This talk is about a HEPN domain-containing protein from bacteria, a member of a family of small helical domains often found in toxin–antitoxin systems; the stretch modelled here may be only one domain of it.

Target sequence: MGVAEAMYEKGKYTYALFVGHLSLEKLLKALVVKTTQKHAPYTHSLPLLADKSGIQIPKKTIKSLARFMEFHFEARYPDEQQNFYKKCTKKFATKKLQEIREAFIWLKERL

The site is a mixed surface. Helices supplied greasy residues (Pro47, Leu48, Ile62, Ala66, Met69), basic ones (Lys59, Lys63, Arg67) and acidic ones (Asp51, Asp79, Glu80). Loops added Thr43 to Ser45, Ile55 to Ile57, Arg76 and Tyr77.

The binder was a nanobody, which meets its target through three loops, CDR1 to CDR3. Residues are numbered straight along each chain, not by an antibody scheme.

Starting nanobody: QVQLQESGGGLVQAGGSLRLSCAASGQYVEVYDMGWFRQAPGKEREFVALIGALSGSTYYADSVQGRFTISRDNAETTVYLQMNSLKPEDTAVYYCAAKYPGMGPRPGGFQYWGQGTQVTVSS

The predicted pose of the binder on its target:
Amino acid sequence: MGVAEAMYEKGKYTYALFVGHLSLEKLLKALVVKTTQKHAPYTHSLPLLADKSGIQIPKKTIKSLARFMEFHFEARYPDEQQNFYKKCTKKFATKKLQEIREAFIWLKERL
Amino acid sequence: QVQLQESGGGLVQAGGSLRLSCAASGQYVEVYDMGWFRQAPGKEREFVALIGALSGSTYYADSVQGRFTISRDNAETTVYLQMNSLKPEDTAVYYCAAKYPGMGPRPGGFQYWGQGTQVTVSS
Repeated sequence: MGVAEAMYEKGKYTYALFVGHLSLEKLLKALVVKTTQKHAPYTHSLPLLADKSGIQIPKKTIKSLARFMEFHFEARYPDEQQNFYKKCTKKFATKKLQEIREAFIWLKERL
Repeated sequence: QVQLQESGGGLVQAGGSLRLSCAASGQYVEVYDMGWFRQAPGKEREFVALIGALSGSTYYADSVQGRFTISRDNAETTVYLQMNSLKPEDTAVYYCAAKYPGMGPRPGGFQYWGQGTQVTVSS
């Protein structure tokens, strides 16, 4: 999360959200390893990793994780990539980083 | 934990239309991207169409572009494939498939599959 906050402070909003969701990916992979004692799946899908983690995740949180996939440059559908760049203002990024931070804290408490 | 049930297959004359349905049930089905694949005898399973659960974006194979339309109901538990201007080449078993978003449009990322429904287009 520290790198995401630094990118946000420098006005790099799309990169801040991209790095923020990668922090969730790393944390979810750690949770999968902890609960299954196996390597995490090779995937960028946050909701897939959450499902494989074995943790009971609130429906609101799983929907948020699914929406955060919009921030992954390589995993989005092509038209969604263009729309994301257009709508990623400071106000948008501020709100989404807070949602990412809340999900991160919730998940980390279960590591 | 996700169940997919196709319906609407059958025999139809070339130039005709058919509408396939896929009922999805299970935990978190509303956030899944859903799509259709088909497999003709002696051929590999091929992508037909995909609809994004949250974006609503649609994607089609070139061979069906302009003839087929994928759609999803408001509760996002049923996906439809409207097939118009059908050709004998469209004869195949059609499979409903589902995946979590973030895997891109690649067919290999699909986690759940239906049993398939036969579509036969006669001359």

In the starting model, CDR1 placed Glu30 between the target's Lys59 and Lys63, with Tyr28 on Ile62. In CDR2, Leu54 packed on Ala66 and Arg67, and Tyr59 on Tyr77 and Asp79. In CDR3, Tyr100 packed on Pro47, Leu48 and Asp51, and also hydrogen-bonded to Asp51, while the backbone of Pro101 hydrogen-bonded to Ser45.

Every structure and every binding effect described here was computed, not measured. Each design altered the best one so far, which I will call the working design.

## Design 1: G52R/M103S

The first design joined G52R in CDR2 to M103S in CDR3, and it was predicted to bind more tightly than the start, so it became the working design. Gly52 had made no steady contact. Arg52 formed a salt bridge with the target's Glu80, packed on Tyr77 and hydrogen-bonded to the backbone of Ala75. Met103 had packed on Ser45; Ser103 made only light contacts. Opposite charges meeting at Glu80 probably helped, though the two mutations were not separated.

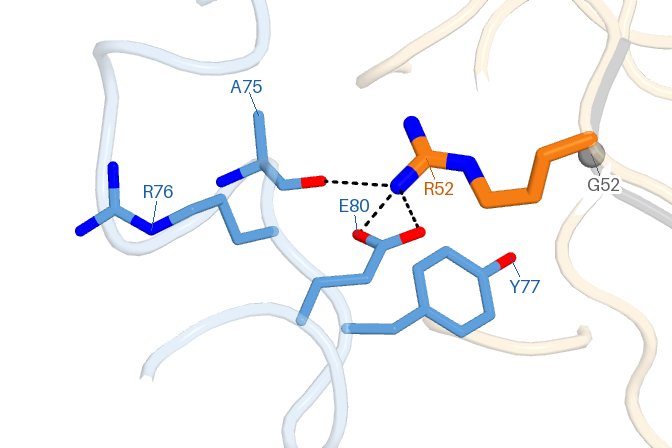
Close-up of G52R, with the old side chain in gray, the new one in orange and the target's Ala75, Arg76, Tyr77 and Glu80 in blue. Throughout, dashed lines are the polar contacts of just the one model drawn; the description keeps to bonds found in a majority of the models.

## Design 2: R52Y/Y100F

Next came R52Y in CDR2 with Y100F in CDR3. The modelled interaction became far weaker, and the working design stayed put. Arg52 had held the target's Glu80, and Tyr100 had packed on Pro47, Leu48 and Asp51 with a hydrogen bond to Asp51. The new model was too uncertain for its contacts to be read. Tyr52 lacks arginine's positive charge and Phe100 lacks a hydroxyl, but this pair could not say which loss mattered.

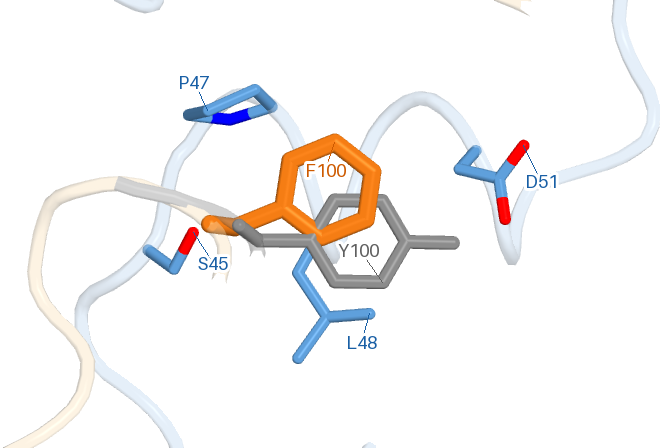
Close-up of Y100F, with the target's Ser45, Pro47, Leu48 and Asp51.

## Design 3: K99E

K99E, in CDR3, reversed a charge. This single mutation was predicted to strengthen binding, and it was carried forward. Lys99 had only grazed the target's Tyr77, whereas Glu99 formed a salt bridge with Arg76. An acid facing a base is the likely reason. Nearby, the binder's Ser57 gained a hydrogen bond to Glu80, while Arg52 lost its bond to the Ala75 backbone.

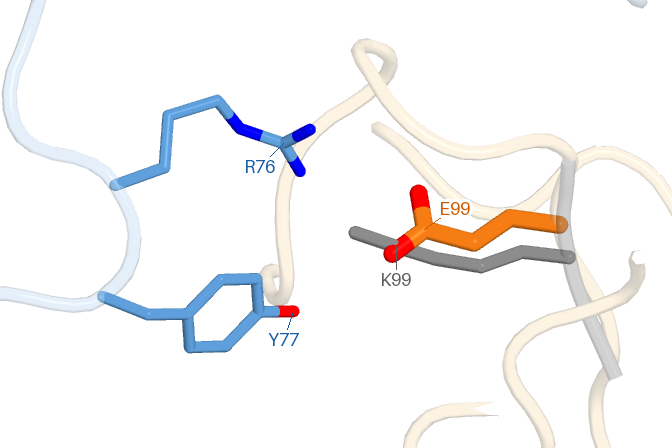
Close-up of K99E, with the target's Arg76 and Tyr77.

## Design 4: D33Y

D33Y, in CDR1, was predicted to bind more weakly, so it was not kept. Asp33 had lightly touched the target's Tyr77; Tyr33 was no firmer, brushing Tyr77 and Glu80. Around it, Arg52 gained a salt bridge with Asp79 but left Tyr77, Leu54 moved its packing from Ala66 to Lys63, and Ser55 lost a hydrogen bond to Glu80. The larger side chain may have disturbed its neighbours without earning a solid contact of its own.

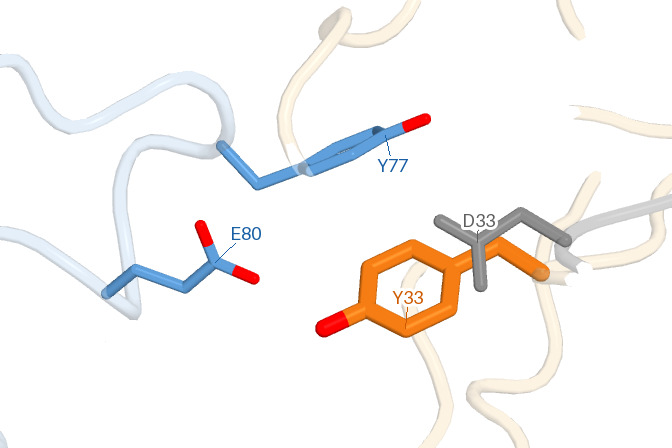
Close-up of D33Y, with the target's Tyr77 and Glu80.

## Design 5: P101F/G104Q

Two CDR3 mutations followed, P101F and G104Q, and together they were predicted to weaken binding. The working design stood. Pro101 had packed on the target's Met69 and bonded through its backbone to Ser45. Phe101 gave up that bond but packed on His44, Met69, His72 and Ala75; Gln104 found no steady partner. The whole pose shifted, and Arg52 came off Tyr77. Phenylalanine's bulk may have forced the move, although G104Q was present too.

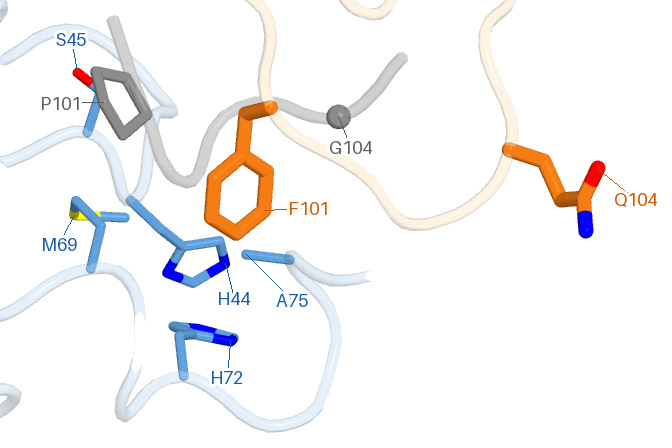
Close-up of P101F/G104Q, the old binder laid onto the new pose, with the target's His44, Ser45, Met69, His72 and Ala75.

## Design 6: P101Y

Here P101Y stood alone, and the modelled interaction again got weaker; the mutation was dropped. Tyr101 still packed on the target's Met69, but the backbone hydrogen bond to Ser45 was gone. So were two contacts elsewhere: Ser57 with Glu80, and Glu99 with Arg76. Size is a reasonable suspect, since tyrosine is much larger than the proline it replaced.

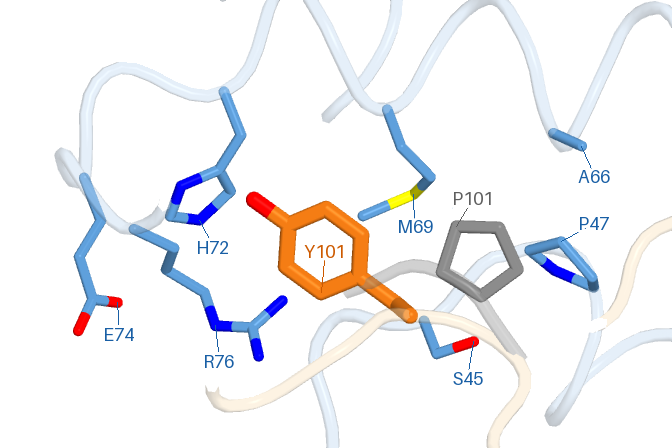
Close-up of P101Y, with the target's Ser45, Pro47, Ala66, Met69, His72, Glu74 and Arg76.

## Design 7: Q27R/E99D/G104Y

This design combined Q27R in CDR1 with E99D and G104Y in CDR3. It was predicted to bind more tightly, and became the working design. The contacts do not readily explain why. Gln27 had hydrogen-bonded to the target's Gln56, while Arg27 only skimmed Asp51 and residues 55 to 57. Asp99 lost the salt bridge to Arg76, and Tyr104 touched nothing steadily. Arg52 now packed on Glu80 and on Arg76, despite the like charge there. Pro101 now packed on Pro47, Ala66 and Met69, keeping its backbone bond to Ser45. No one mutation can claim the gain.

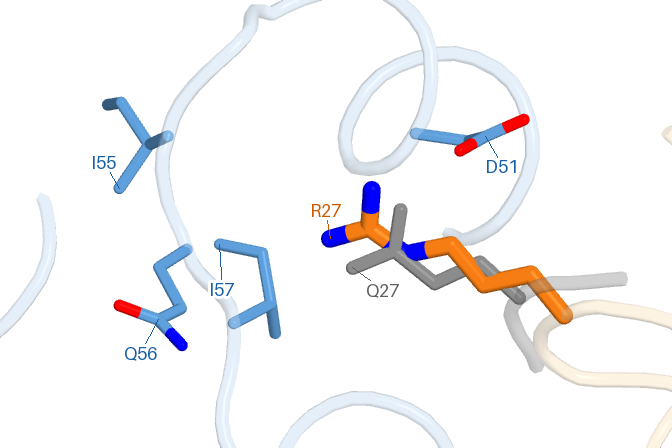
Close-up of Q27R, with the target's Asp51, Ile55, Gln56 and Ile57.

## Design 8: Y100F

Y100F, alone in CDR3, left predicted binding about the same, and the working design was retained. Tyr100 had packed on the target's Pro47, Leu48 and Asp51 and hydrogen-bonded to Asp51. Phe100 kept all the packing and lost only the bond. The aromatic ring, which both residues share, seems to matter more here than the hydroxyl.

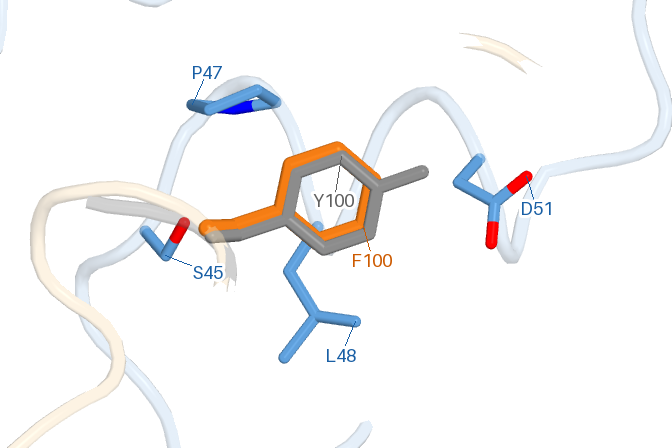
Close-up of Y100F on the current working design, with the target's Ser45, Pro47, Leu48 and Asp51.

## Design 9: D99E/P101Y/R106I

Three CDR3 mutations came together: D99E, P101Y and R106I. The design was predicted to bind far more weakly and was set aside. Glu99 only brushed the target's Arg76. Tyr101 kept Met69 but lost Pro47, Ala66 and the backbone bond to Ser45. Arg106 had lightly touched Leu48; Ile106 had no steady contact. Arg52 also let go of Arg76 and Glu80. Tyrosine's size may again have been a problem, but three changes at once leave the blame unassigned.

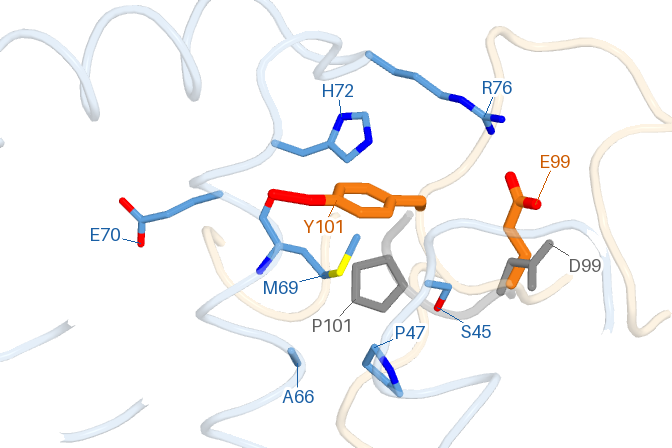
Close-up of D99E and P101Y, with the target's Ser45, Pro47, Ala66, Met69, Glu70, His72 and Arg76.

## Design 10: Y100F/Y104G

Y100F returned, now beside Y104G in the same loop. Predicted binding was far weaker, and nothing was carried forward. Phe100 held its packing on the target's Pro47, Leu48 and Asp51. Gly104 even gained a backbone hydrogen bond to Arg76, where Tyr104 had made no steady contact. Meanwhile Arg52 lost its packing on Arg76 and Glu80, and Tyr59 lost Glu80. Since Y100F alone had changed little, suspicion fell on losing the large side chain at 104, or on the combination.

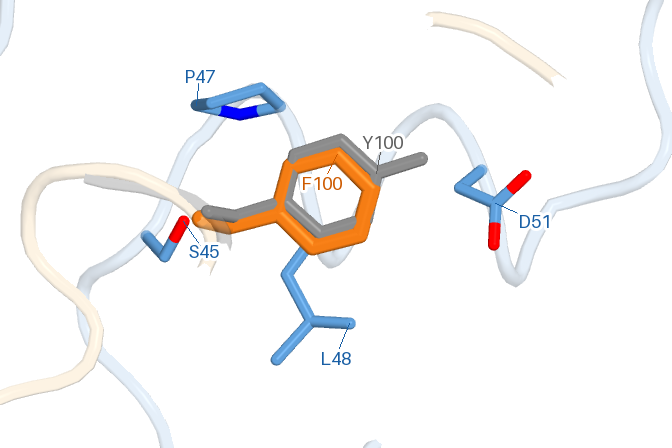
Close-up of Y100F from the Y100F/Y104G design, with the target's Ser45, Pro47, Leu48 and Asp51.

## Design 11: G56D/Y100F/P101Y

G56D in CDR2 joined Y100F and P101Y in CDR3, and the modelled interaction was much weaker; the working design was unchanged. Position 56 had no steady contact before or after. Phe100 kept its packing, but Tyr101 was reduced to light touches on the target's Ser45 and Met69, and Arg52 left Arg76 and Glu80. The bulk of Tyr101 fits this result, though G56D cannot be cleared.

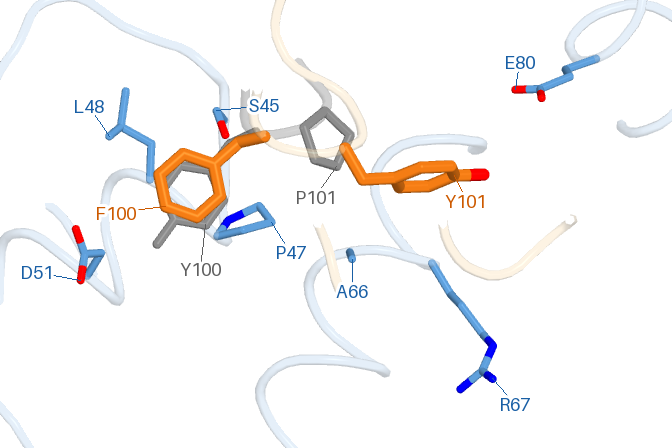
Close-up of Y100F and P101Y from the G56D/Y100F/P101Y design, with the target's Ser45, Pro47, Leu48, Asp51, Ala66, Arg67 and Glu80.

## Design 12: Y100F/P101Y

Without G56D, the pair Y100F/P101Y was still predicted to weaken binding greatly, and it was rejected. Phe100 packed on the target's Pro47 and Leu48 but no longer on Asp51. Tyr101 held only Met69. Arg52 lost its packing on Arg76 and Glu80, while Ser55 gained a hydrogen bond to Glu80. With Y100F nearly neutral by itself, the oversized residue at 101 was the likelier burden.

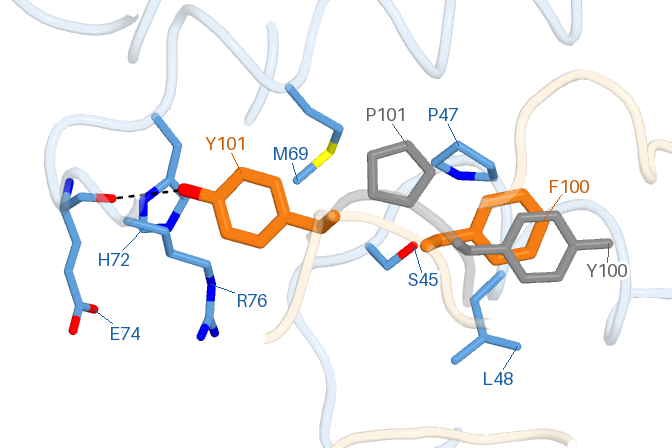
Close-up of Y100F/P101Y, with the target's Ser45, Pro47, Leu48, Met69, His72, Glu74 and Arg76.

## Design 13: Y104G

Y104G was then modelled alone in CDR3. It was predicted to bind far more weakly, and Tyr104 stayed. This was curious, because Tyr104 had no steady contact to lose, and Gly104 lightly touched the target's Arg76 and Tyr77. The losses lay elsewhere: Arg52 from Arg76, Tyr59 from Glu80, and Pro101 from Met69. Tyrosine's bulk may support the neighbouring contacts indirectly, but the contacts alone do not settle it.

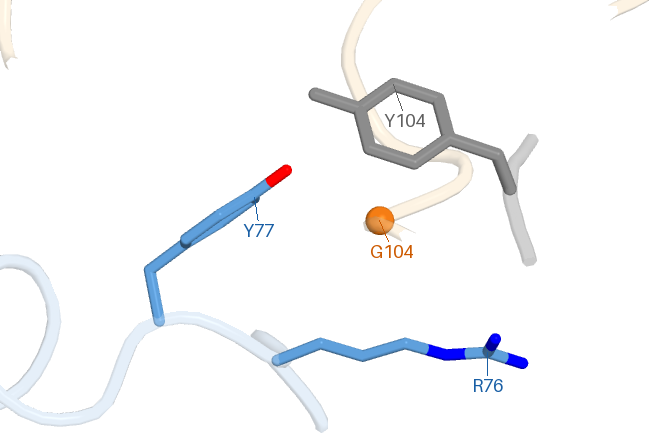
Close-up of Y104G, the old binder laid onto the new pose, with the target's Arg76 and Tyr77.

## Design 14: R27Q/Y100F/P101Y

R27Q in CDR1 accompanied Y100F and P101Y in CDR3. The predicted binding dropped sharply, and the working design remained. Gln27 touched the target's Asp51 and Gln56 lightly, much as Arg27 had. Phe100 kept its packing, but Tyr101 barely reached Met69, the pose shifted, and Arg52 lost Glu80. Crowding by Tyr101 would fit; any part played by R27Q stayed hidden.

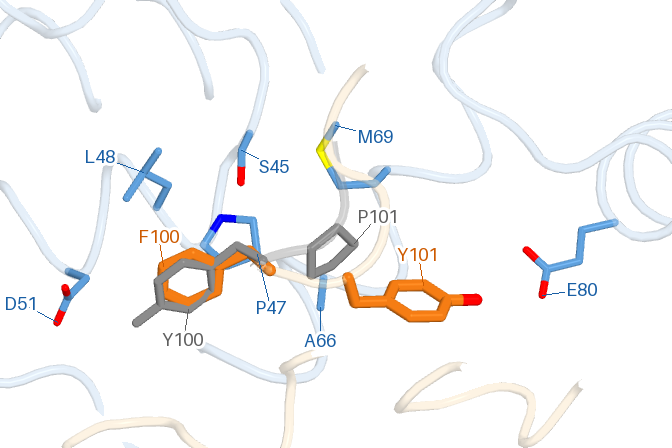
Close-up of Y100F and P101Y from the R27Q/Y100F/P101Y design, with the target's Ser45, Pro47, Leu48, Asp51, Ala66, Met69 and Glu80.

## Design 15: D99E/Y100F/P101Y

With D99E added to Y100F and P101Y, all in CDR3, the modelled interaction was again far weaker, and the design was discarded. It was an instructive case. Glu99 made a salt bridge with the target's Arg76, and Tyr101 kept the backbone bond to Ser45 while packing on Met69 and Tyr77. Yet the packing on Pro47 and Ala66 was lost, as was Arg52's on Arg76 and Glu80. The larger Tyr101 apparently cost more than these polar contacts returned.

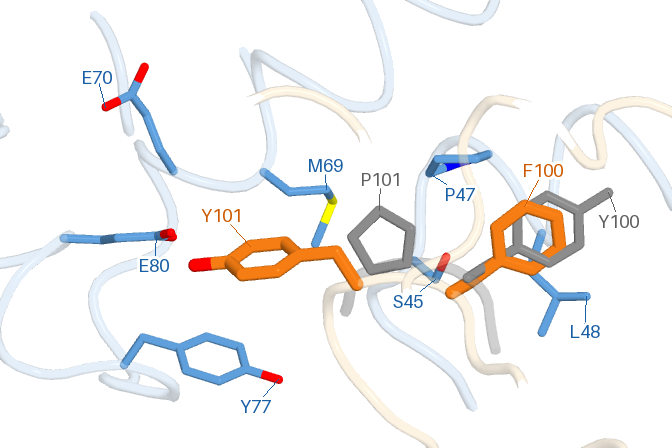
Close-up of Y100F and P101Y from the D99E/Y100F/P101Y design, with the target's Ser45, Pro47, Leu48, Met69, Glu70, Tyr77 and Glu80.

## Design 16: G56D/P101Y

G56D in CDR2 and P101Y in CDR3 were predicted to weaken binding by a large margin, so neither was adopted. Asp56 touched nothing steadily. Tyr101 packed on the target's His44, His72 and Ala75 and hydrogen-bonded to His72, but the pose shifted. Arg52 lost Tyr77 and Glu80, and Tyr100 lost Pro47. Accommodating a bulky residue at 101 may have displaced better contacts.

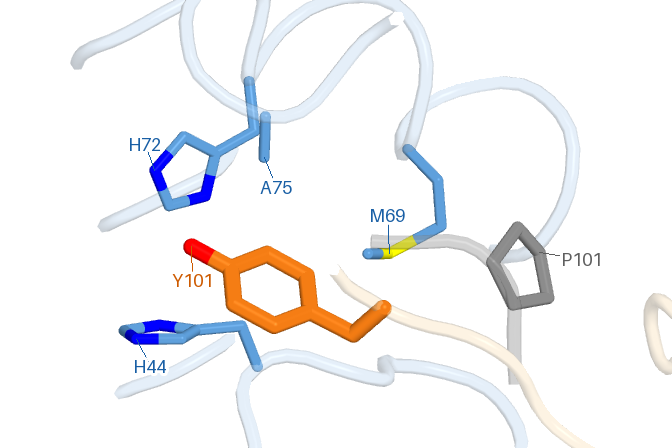
Close-up of P101Y from the G56D/P101Y design, the old binder laid onto the new pose, with the target's His44, Met69, His72 and Ala75.

## Design 17: P101Y/R106I

P101Y and R106I, both in CDR3, gave a design predicted to bind far more weakly; the working design held. Tyr101 packed only on the target's Met69. Ile106 replaced Arg106's light touch on Leu48 with nothing steady, and Arg52 lost Arg76 and Glu80. Tyrosine's size remains a plausible cause, with R106I's share unknown.

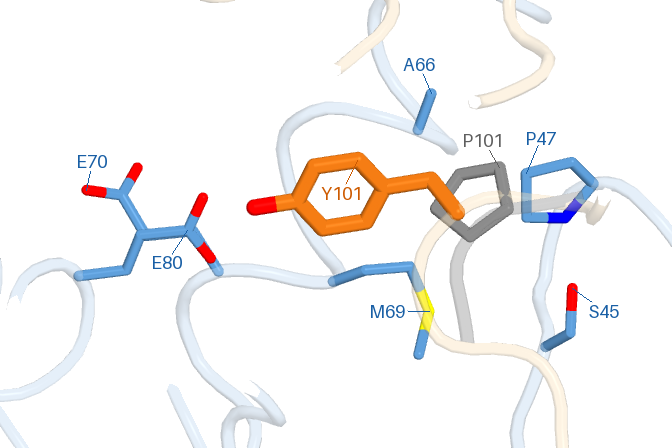
Close-up of P101Y from the P101Y/R106I design, with the target's Ser45, Pro47, Ala66, Met69, Glu70 and Glu80.

## Design 18: P101Y

On the current working design, P101Y by itself was predicted to weaken binding severely, and Pro101 was kept. Tyr101 only grazed the target's Met69 and Glu80, having given up Pro47, Ala66 and the backbone bond to Ser45. The pose shifted, and Arg52 lost Glu80. With no companion mutation to blame, the poor fit of a large side chain is the simplest inference.

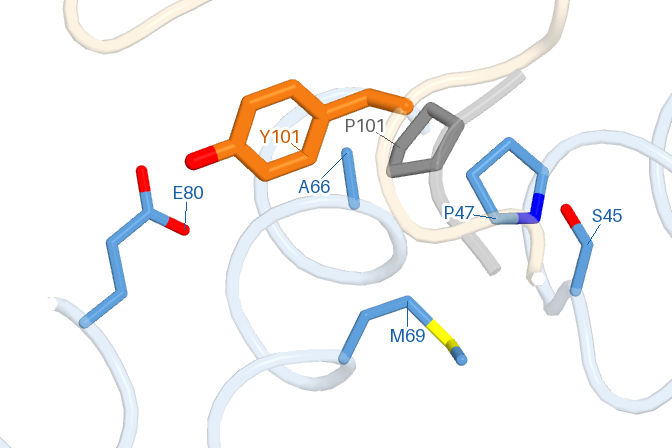
Close-up of P101Y alone on the current working design, with the target's Ser45, Pro47, Ala66, Met69 and Glu80.

## Design 19: E30W

E30W, in CDR1, was predicted to bind far more weakly, and the working design was left as it was. Glu30 had lightly touched the target's Lys59 and Lys63. Trp30 packed on both, and on Ile62, yet Tyr28 lost its hydrogen bond to the Ile57 backbone, Val31 came off Lys63, and Arg52 left Arg76. Exchanging an acid for a neutral ring beside two lysines probably hurt.

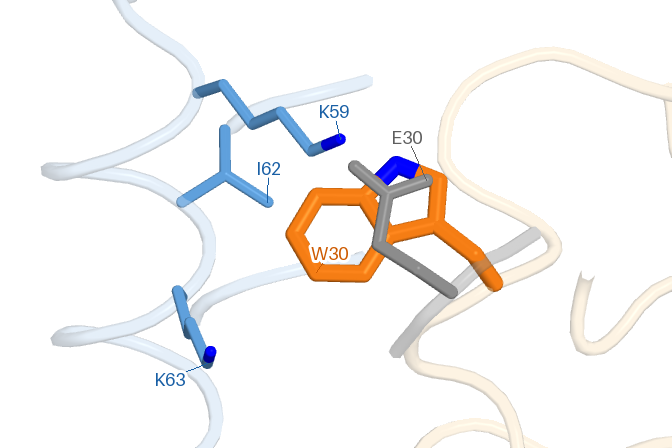
Close-up of E30W, with the target's Lys59, Ile62 and Lys63.

## Where the working design ended up

The best design was the one from design 7, predicted to bind far more tightly than the start. It carried Q27R, G52R, K99D, M103S and G104Y.

Best nanobody: QVQLQESGGGLVQAGGSLRLSCAASGRYVEVYDMGWFRQAPGKEREFVALIRALSGSTYYADSVQGRFTISRDNAETTVYLQMNSLKPEDTAVYYCAADYPGSYPRPGGFQYWGQGTQVTVSS

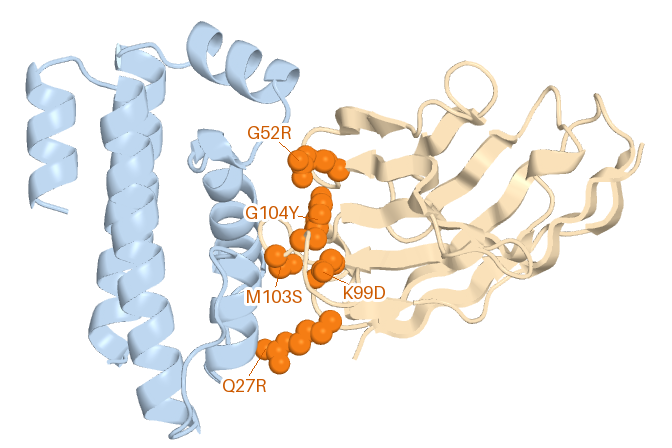
The whole complex, target in pale blue and binder in pale orange, with the side chains that differ from the start as orange spheres.

## What this target wants from a binder

The predictions favored a compact proline at 101, tucked against Pro47, Ala66 and Met69. Tyrosine there was predicted to be worse in every design that carried it, twice on its own, even when it found new partners. Phenylalanine fared poorly too, though only alongside G104Q. At 100, an aromatic ring over Pro47 and Leu48 appeared to suffice, with the hydroxyl nearly optional.

At 52, the models favored a positive charge near Glu80, but arginine arrived with M103S and was replaced only alongside Y100F, so that lesson is probable, not proven. At 30, an acid beside Lys59 and Lys63 was preferred to tryptophan. At 33, the small acid was preferred to tyrosine.

At 99, an acid facing Arg76 was predicted to improve on lysine. Whether Asp or Glu is better there stayed unresolved, because each swap between them came with other mutations. At 104, tyrosine was strongly preferred to glycine in the best design, for reasons its contacts do not show. Tyr28, Val31, Leu54 and Tyr59 also line the modelled interface, but they were never mutated, so their importance rests on contacts alone. The effects of Q27R, G56D and R106I were never isolated.

The advice the predictions support is to match charge with opposite charge around Glu80, Arg76 and the lysines, to keep an aromatic ring over Pro47 and Leu48, and to avoid bulk at 101. They also caution against counting contacts gained by a new side chain without checking what its neighbours lost.